Mutating an antibody Fv against a FeoA-like protein

The target is the ferrous iron transporter FeoA-like domain-containing protein from the Terrabacteria group.

Target sequence, whose residues carry no prefix: MPLFLAPLETKIRIAKILTDEKTKHHLLNLGLCVGTEVTVVSHSANDLIIKVLDTTLALNKDTALKIIVA

Starting Fv, numbered sequentially along its heavy (H:) and light (L:) chains: VH: EVHLQQSGPELVKPGASVKMSCKTSGYTSTYSSIHWMKQSHGKSLEWIGGIDTELGFATYNQKFKVRATLTVGRSSSTAYMDLRSLTSEDSAVYYCVRRTQSPDELIIVWGAGTTVTVSS VL: DIVLTQSPGSLTVSLGQRATISCRASESLGTGGYNSLHWYQQKPGQSPKLLIYRASNLAFGIPARFNGSGSGTDFALTINPVEADDVATYFCQQTAEFPWTFGGGTKLEIK

Co-folded model of the target and the binder:
Amino acid sequence: MPLFLAPLETKIRIAKILTDEKTKHHLLNLGLCVGTEVTVVSHSANDLIIKVLDTTLALNKDTALKIIVA
Amino acid sequence: EVHLQQSGPELVKPGASVKMSCKTSGYTSTYSSIHWMKQSHGKSLEWIGGIDTELGFATYNQKFKVRATLTVGRSSSTAYMDLRSLTSEDSAVYYCVRRTQSPDELIIVWGAGTTVTVSS
Amino acid sequence: DIVLTQSPGSLTVSLGQRATISCRASESLGTGGYNSLHWYQQKPGQSPKLLIYRASNLAFGIPARFNGSGSGTDFALTINPVEADDVATYFCQQTAEFPWTFGGGTKLEIK
């Protein structure tokens, strides 16, 4: 499922990143790659707040729709 | 107020398929999902899977993935579960459950259930 | 899969007494700063109703005599005082990890 649509507070893992290569490289620098475990903390209309280990990150809707989790 | 209307009871033979519906009335806004639960003999509950109401992406319990298909109707506010290749072990009550979440609140609404009876 | 073990399987109490139902998880349910454990009440012939969400938050319209506690792997639902309307089966559910799972249930009876 797309990360943006994931249930709040369920542990999920990145299965695929379908963004362009520039964005994929940026996500890697933030610690987000295939196999990374994440948890959705909160939603807004256009933003998603996630937790990766002890770090909290904000992703825009368009990016979060292109990250596939399982 | 949010209300879920589930389709009526089904009596079917082994090997058949059923398609159940779950219609939401009373509007709720954003980021909802419909989840399907199986309750055998009025005791244990099993999560079958869930589907988002906006884009229709489904997630399945691996136990059910081969025989269950979750869909949503675009304009009708209706979710569906198609369960195939039924056996007597599929005789149960099937609930749809609407989940709406925010950081400060979790809203869970259950349908009344659809009873499926598989008889030889 | 995360296994939820409820105890006791059934419980008989007098009106006005305290009832405590335990739910133990096979893995920690602490995810994203929350405890992803919920409590439901189910009366015979009815669908489940949410009582407590995220371990300790009272759901809308639920009387304050219902209380949820615990964290990590050990959780409890306390009903105090128990009233006649509380005759039901109680389930815990975890949403910390897919597949989402339920406890086996605890049947509450009034003597």

All structures and changes in binding described here are computed predictions, not laboratory measurements.

The first mutant combines H:S102N and H:L106I in CDR-H3, and it ranks about level with the starting design, which remains the incumbent. Asparagine only grazes target L8, as serine did, and isoleucine brushes E9 where leucine had no consistent contact. Both positions seem too peripheral for these mutations to matter.

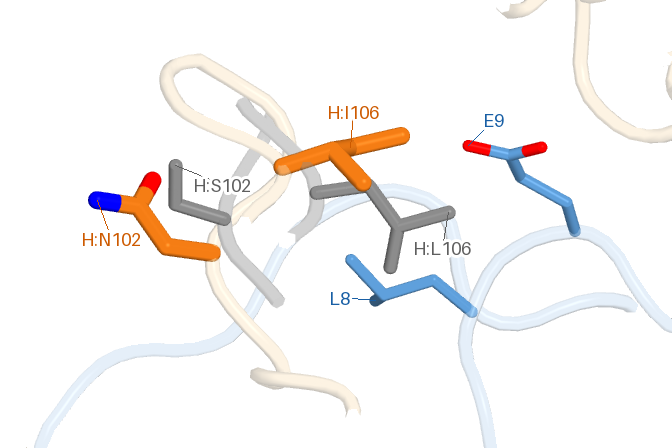
H:S102N and H:L106I beside target L8 and E9, with old side chains in gray, new ones in orange and target residues in blue. Throughout, dashed lines are the polar contacts of just the one model drawn; some don't hold up in repeat predictions, and the text doesn't count them.

H:L55I, in CDR-H2, is predicted to be harmless but brings no gain, so leucine stays. Leucine rests against target L5, whereas isoleucine rests against P2, apparently an even trade of hydrophobic contacts.

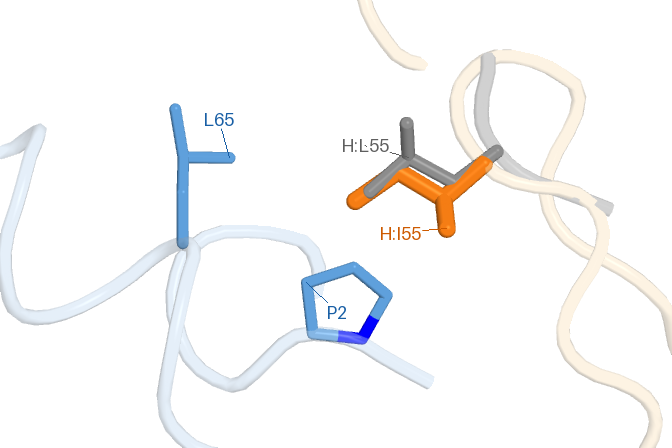
H:L55I near target P2 and L65, with the old binder laid onto the new pose.

L:F98K, in CDR-L3, scores below the incumbent and is dropped. The phenylalanine ring lies against target M1, P7, T10 and I12, while lysine keeps only T10 and reaches to A70. A flexible, charged side chain is probably a poor cover for this largely nonpolar patch.

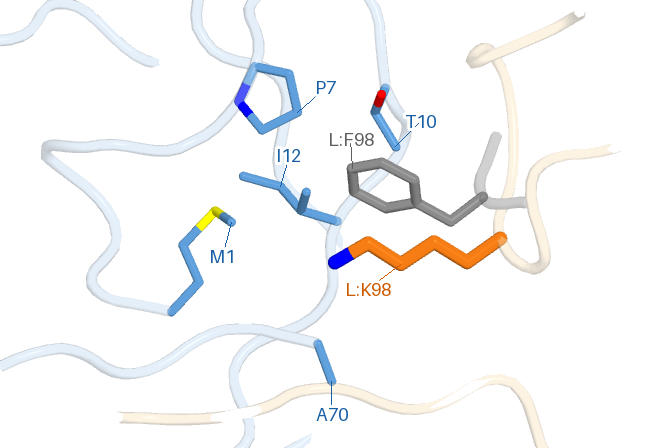
L:F98K with target M1, P7, T10, I12 and A70.

With H:Y31R in CDR-H1 and H:Q101E in CDR-H3, predicted affinity rises, and this mutant becomes the incumbent. Tyrosine touched target F4 and hydrogen-bonded to the backbone of A45. Arginine still touches F4, but hydrogen-bonds to the F4 backbone and to H43. Glutamate preserves glutamine's packing against P7 and L8 and its hydrogen bond to the L8 backbone, although it brings a negative charge close to E9. Because the mutations arrive together, this comparison cannot divide the credit.

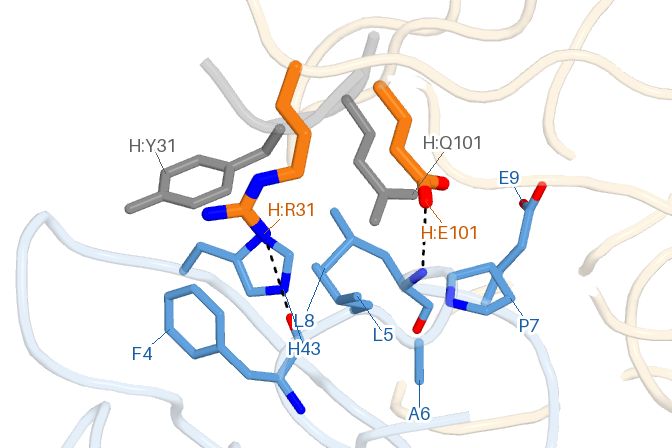
H:Y31R and H:Q101E with target F4 through E9 and H43.

L:Y34K, in CDR-L1, is predicted to be helpful and is carried forward. Lysine lies against target E9 as tyrosine did, but gives up a hydrogen bond to the V41 backbone. Elsewhere, H:E101 is no longer close to E9, the salt bridge from H:R99 to E9 is lost, and L:T31 leaves T39. A positive charge beside the acidic E9 may explain the gain, though lysine forms no salt bridge in this model.

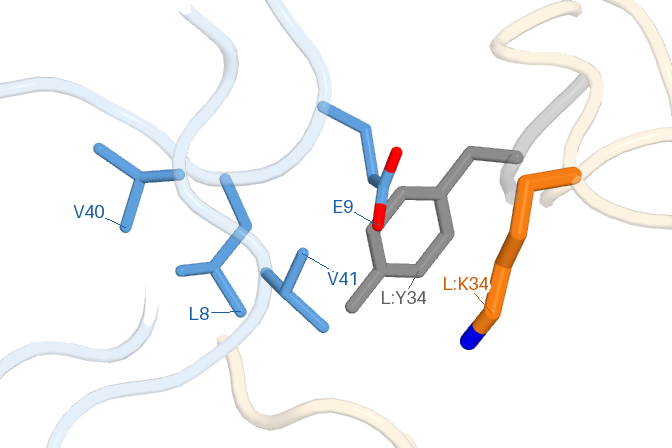
L:Y34K with target L8, E9, V40 and V41.

The CDR-H2 mutant H:T59V ranks worse, so threonine is retained. Threonine only skims target M1, and the similarly sized valine packs against it. That looks favorable, and the contacts do not explain the loss.

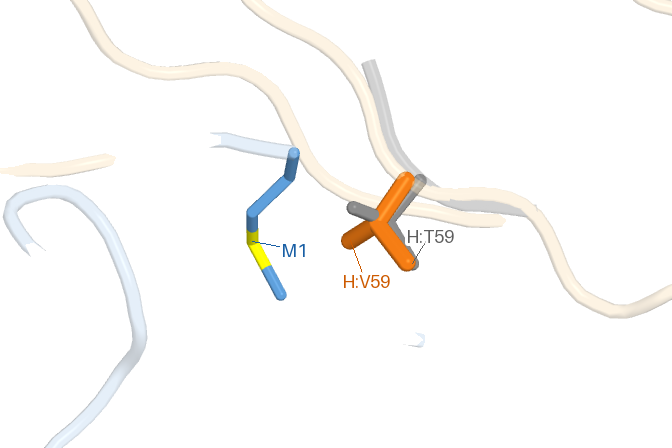
H:T59V beside target M1.

Predicted affinity falls sharply with L:F98I, which is discarded. Isoleucine touches T10 but loses the ring's contacts with M1, P7 and I12. Taken with the lysine result, this suggests that hydrophobicity alone is insufficient, and that the patch needs the reach and flat face of a ring.

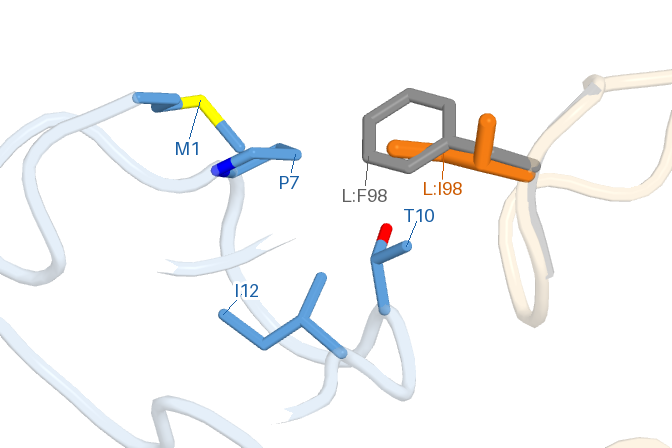
L:F98I with target M1, P7, T10 and I12.

L:F98N scores far below the incumbent, and phenylalanine again stays. The mutant cannot be placed on the target with confidence, so its contacts are unknown. A short, polar amide would plausibly fail to replace the ring across M1, P7, T10 and I12.

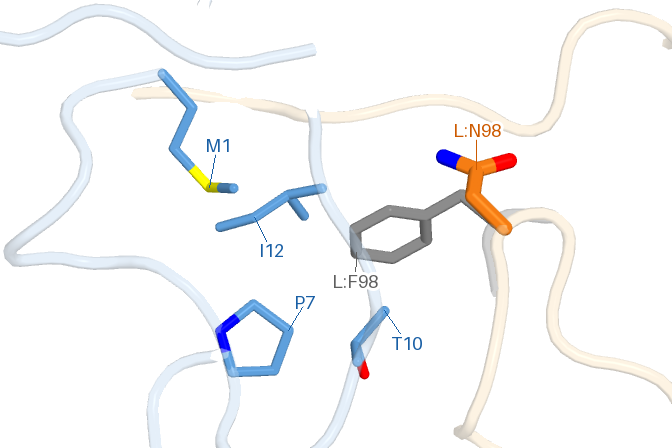
L:F98N with target M1, P7, T10 and I12.

H:R31Y restores the original tyrosine, and the mutant is predicted to bind much more weakly. In the incumbent, arginine lies against target L5 and H43 and hydrogen-bonds to H43. Tyrosine instead contacts F4 and A45, recovering its bond to the A45 backbone. This reversion isolates one half of the earlier double mutation and shows that arginine matters in the present background, perhaps through H43. Arginine is kept.

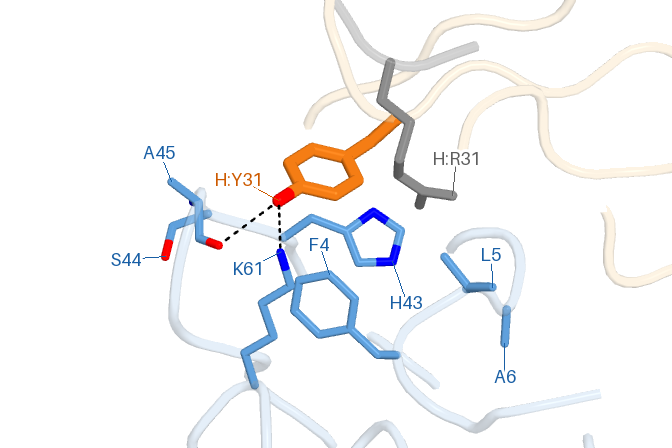
H:R31Y with target F4, L5, A6, H43, S44, A45 and K61.

H:E101T is predicted to be very harmful and is set aside. Glutamate packs against P7 and L8 and hydrogen-bonds to the L8 backbone, while threonine makes only glancing contact with L8 and H43. L:R54 gains packing and a salt bridge with E9, but these do not compensate. Since both glutamine and glutamate make the backbone bond, threonine is probably too short. The result does not tell us whether glutamate is better than glutamine.

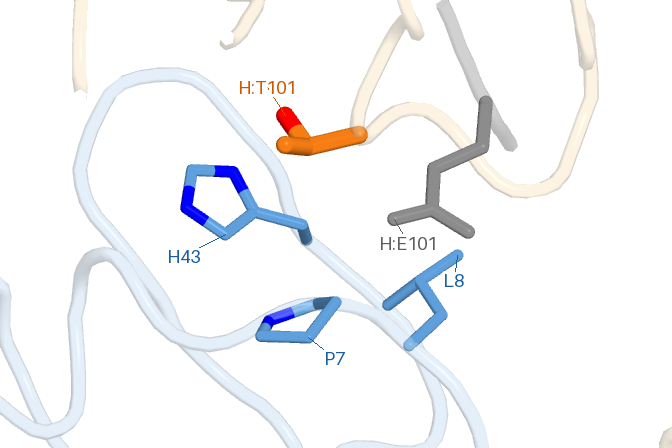
H:E101T with target P7, L8 and H43.

The CDR-L1 mutant L:T31V is predicted to bind more tightly and takes over as the incumbent. By this stage threonine has no consistent target contact, whereas valine settles against E9, T10, K11 and T39, as threonine did in the starting design. L:K34 and L:R54 both gain salt bridges to E9, although L:E97 loses its bridge to K11 and H:E101 is again near E9. Replacing a hydroxyl with a methyl may seat the loop more snugly and help the basic side chains reach E9.

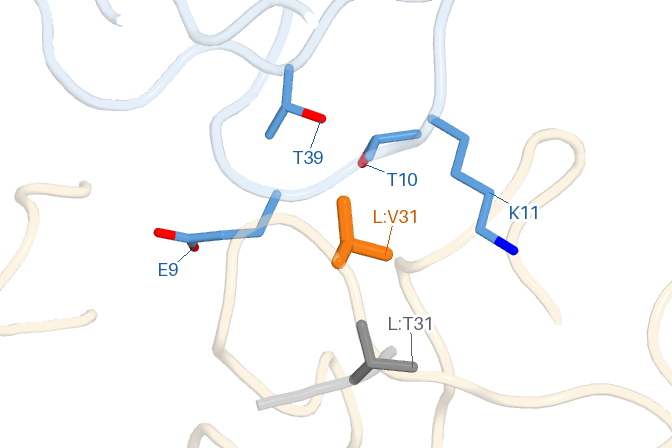
L:T31V with target E9, T10, K11 and T39, the old binder laid onto the new pose.

L:V31H ranks worse than the new incumbent, so valine stays. Histidine retains only the contact with K11. L:E97 recovers its salt bridge to K11, L:R54 packs against E9, and H:E101 moves away from that like charge, yet these apparent benefits fall short. The larger, more polar ring probably fits poorly where compact valine sits.

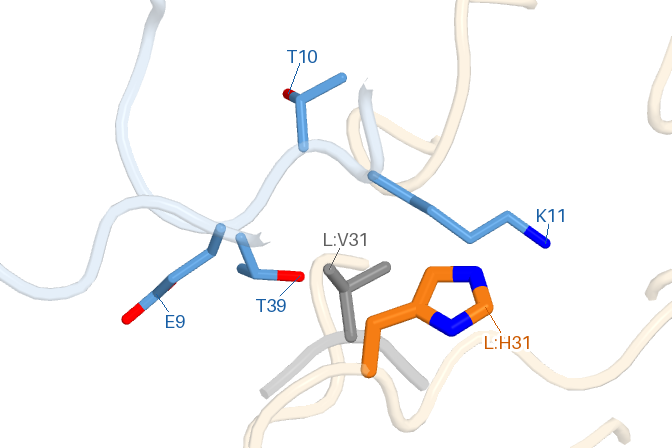
L:V31H with target E9, T10, K11 and T39.

H:D104G, in CDR-H3, leaves predicted affinity about the same and is not adopted. Neither aspartate nor glycine makes a lasting contact with the target, which is consistent with this side chain contributing little.

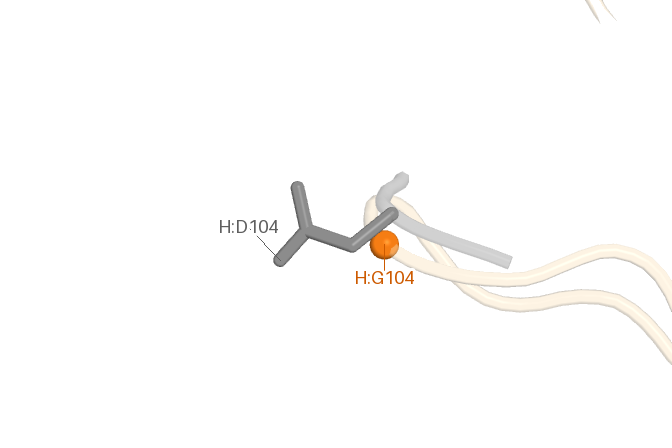
H:D104G, with no target residue close enough to be drawn.

With L:S36Y in CDR-L1, predicted affinity falls steeply, and the incumbent stands. Serine hydrogen-bonds to the backbone of target E9, while the tyrosine mutant yields no reliable binding geometry. A likely reason is that a position so close to the target's main chain has room for a small hydroxyl side chain but not for a ring.

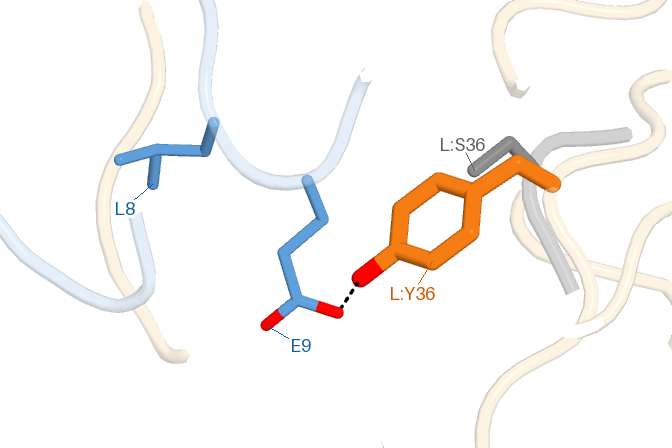
L:S36Y beside target L8 and E9.

H:F57W, in CDR-H2, scores about even with the incumbent, which keeps its phenylalanine. Both rings cover target M1, P2 and L5. The site appears to tolerate a larger aromatic group without offering it anything more to grip.

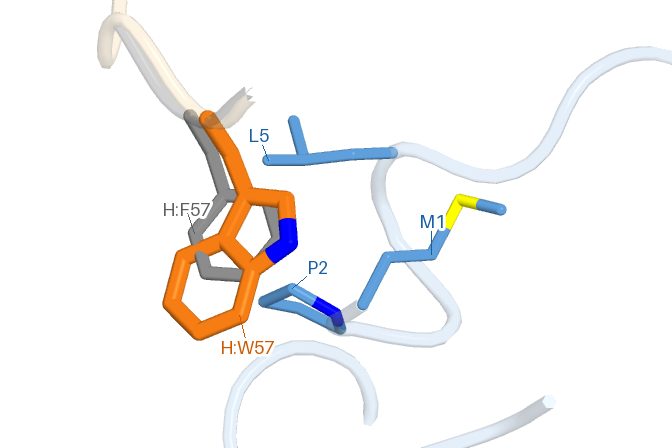
H:F57W with target M1, P2 and L5.

L:A96N, in CDR-L3, ranks far worse and is rejected. The hydrogen bond between its backbone and that of target K11 survives, and L:E97 regains its salt bridge to K11. However, L:V31 loses its packing against E9, as does H:R31 against H43. Changes in both chains suggest that the larger side chain shifts how the whole Fv sits.

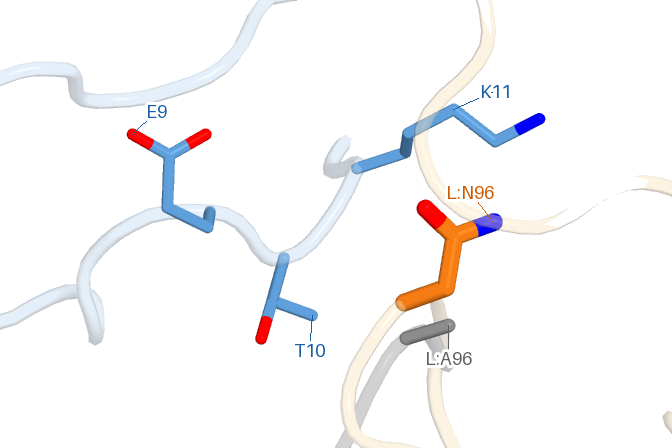
L:A96N with target E9, T10 and K11.

The best design overall carries H:Y31R, H:Q101E, L:T31V and L:Y34K. It ranks far better than the starting Fv, and its interface is predicted with confidence.

Final sequence: VH: EVHLQQSGPELVKPGASVKMSCKTSGYTSTRSSIHWMKQSHGKSLEWIGGIDTELGFATYNQKFKVRATLTVGRSSSTAYMDLRSLTSEDSAVYYCVRRTESPDELIIVWGAGTTVTVSS VL: DIVLTQSPGSLTVSLGQRATISCRASESLGVGGKNSLHWYQQKPGQSPKLLIYRASNLAFGIPARFNGSGSGTDFALTINPVEADDVATYFCQQTAEFPWTFGGGTKLEIK

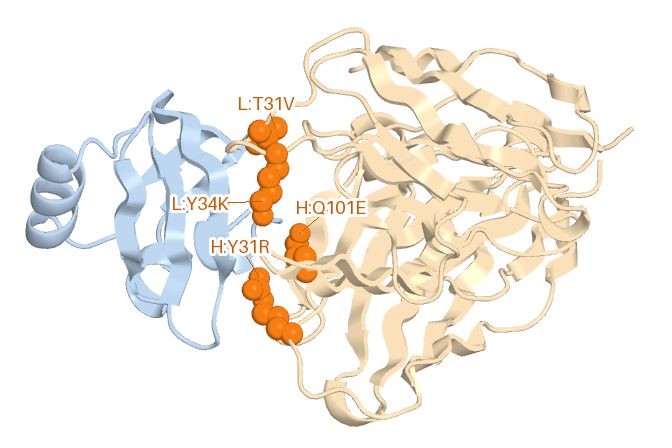
The final complex, with the target in pale blue, the binder in pale orange and side chains that differ from the start as orange spheres.

The predictions favor a binder that covers the target's nonpolar N-terminal stretch with rings and aliphatic side chains. L:F98, over M1, P7 and T10, outranks every replacement tried, and L:W100 adds packing against P7 and a hydrogen bond to T10. Around P2 and L5 there is more freedom, as H:F57 can be tryptophan and H:L55 can be isoleucine. Long polar side chains are favored at H:R31, which reaches H43 and the F4 backbone, and at H:E101, which reaches the L8 backbone.

Around target E9 through K11, the predictions favor positive charge from L:K34 and L:R54, a compact nonpolar side chain at L:V31, and small residues at L:S36 and L:A96. They argue against adding bulk at L:V31, L:S36 or L:A96, shortening H:E101, returning H:R31 to tyrosine, or replacing H:T59 with valine. An added contact or salt bridge is not enough to raise predicted affinity, so each mutation is best judged across the whole interface.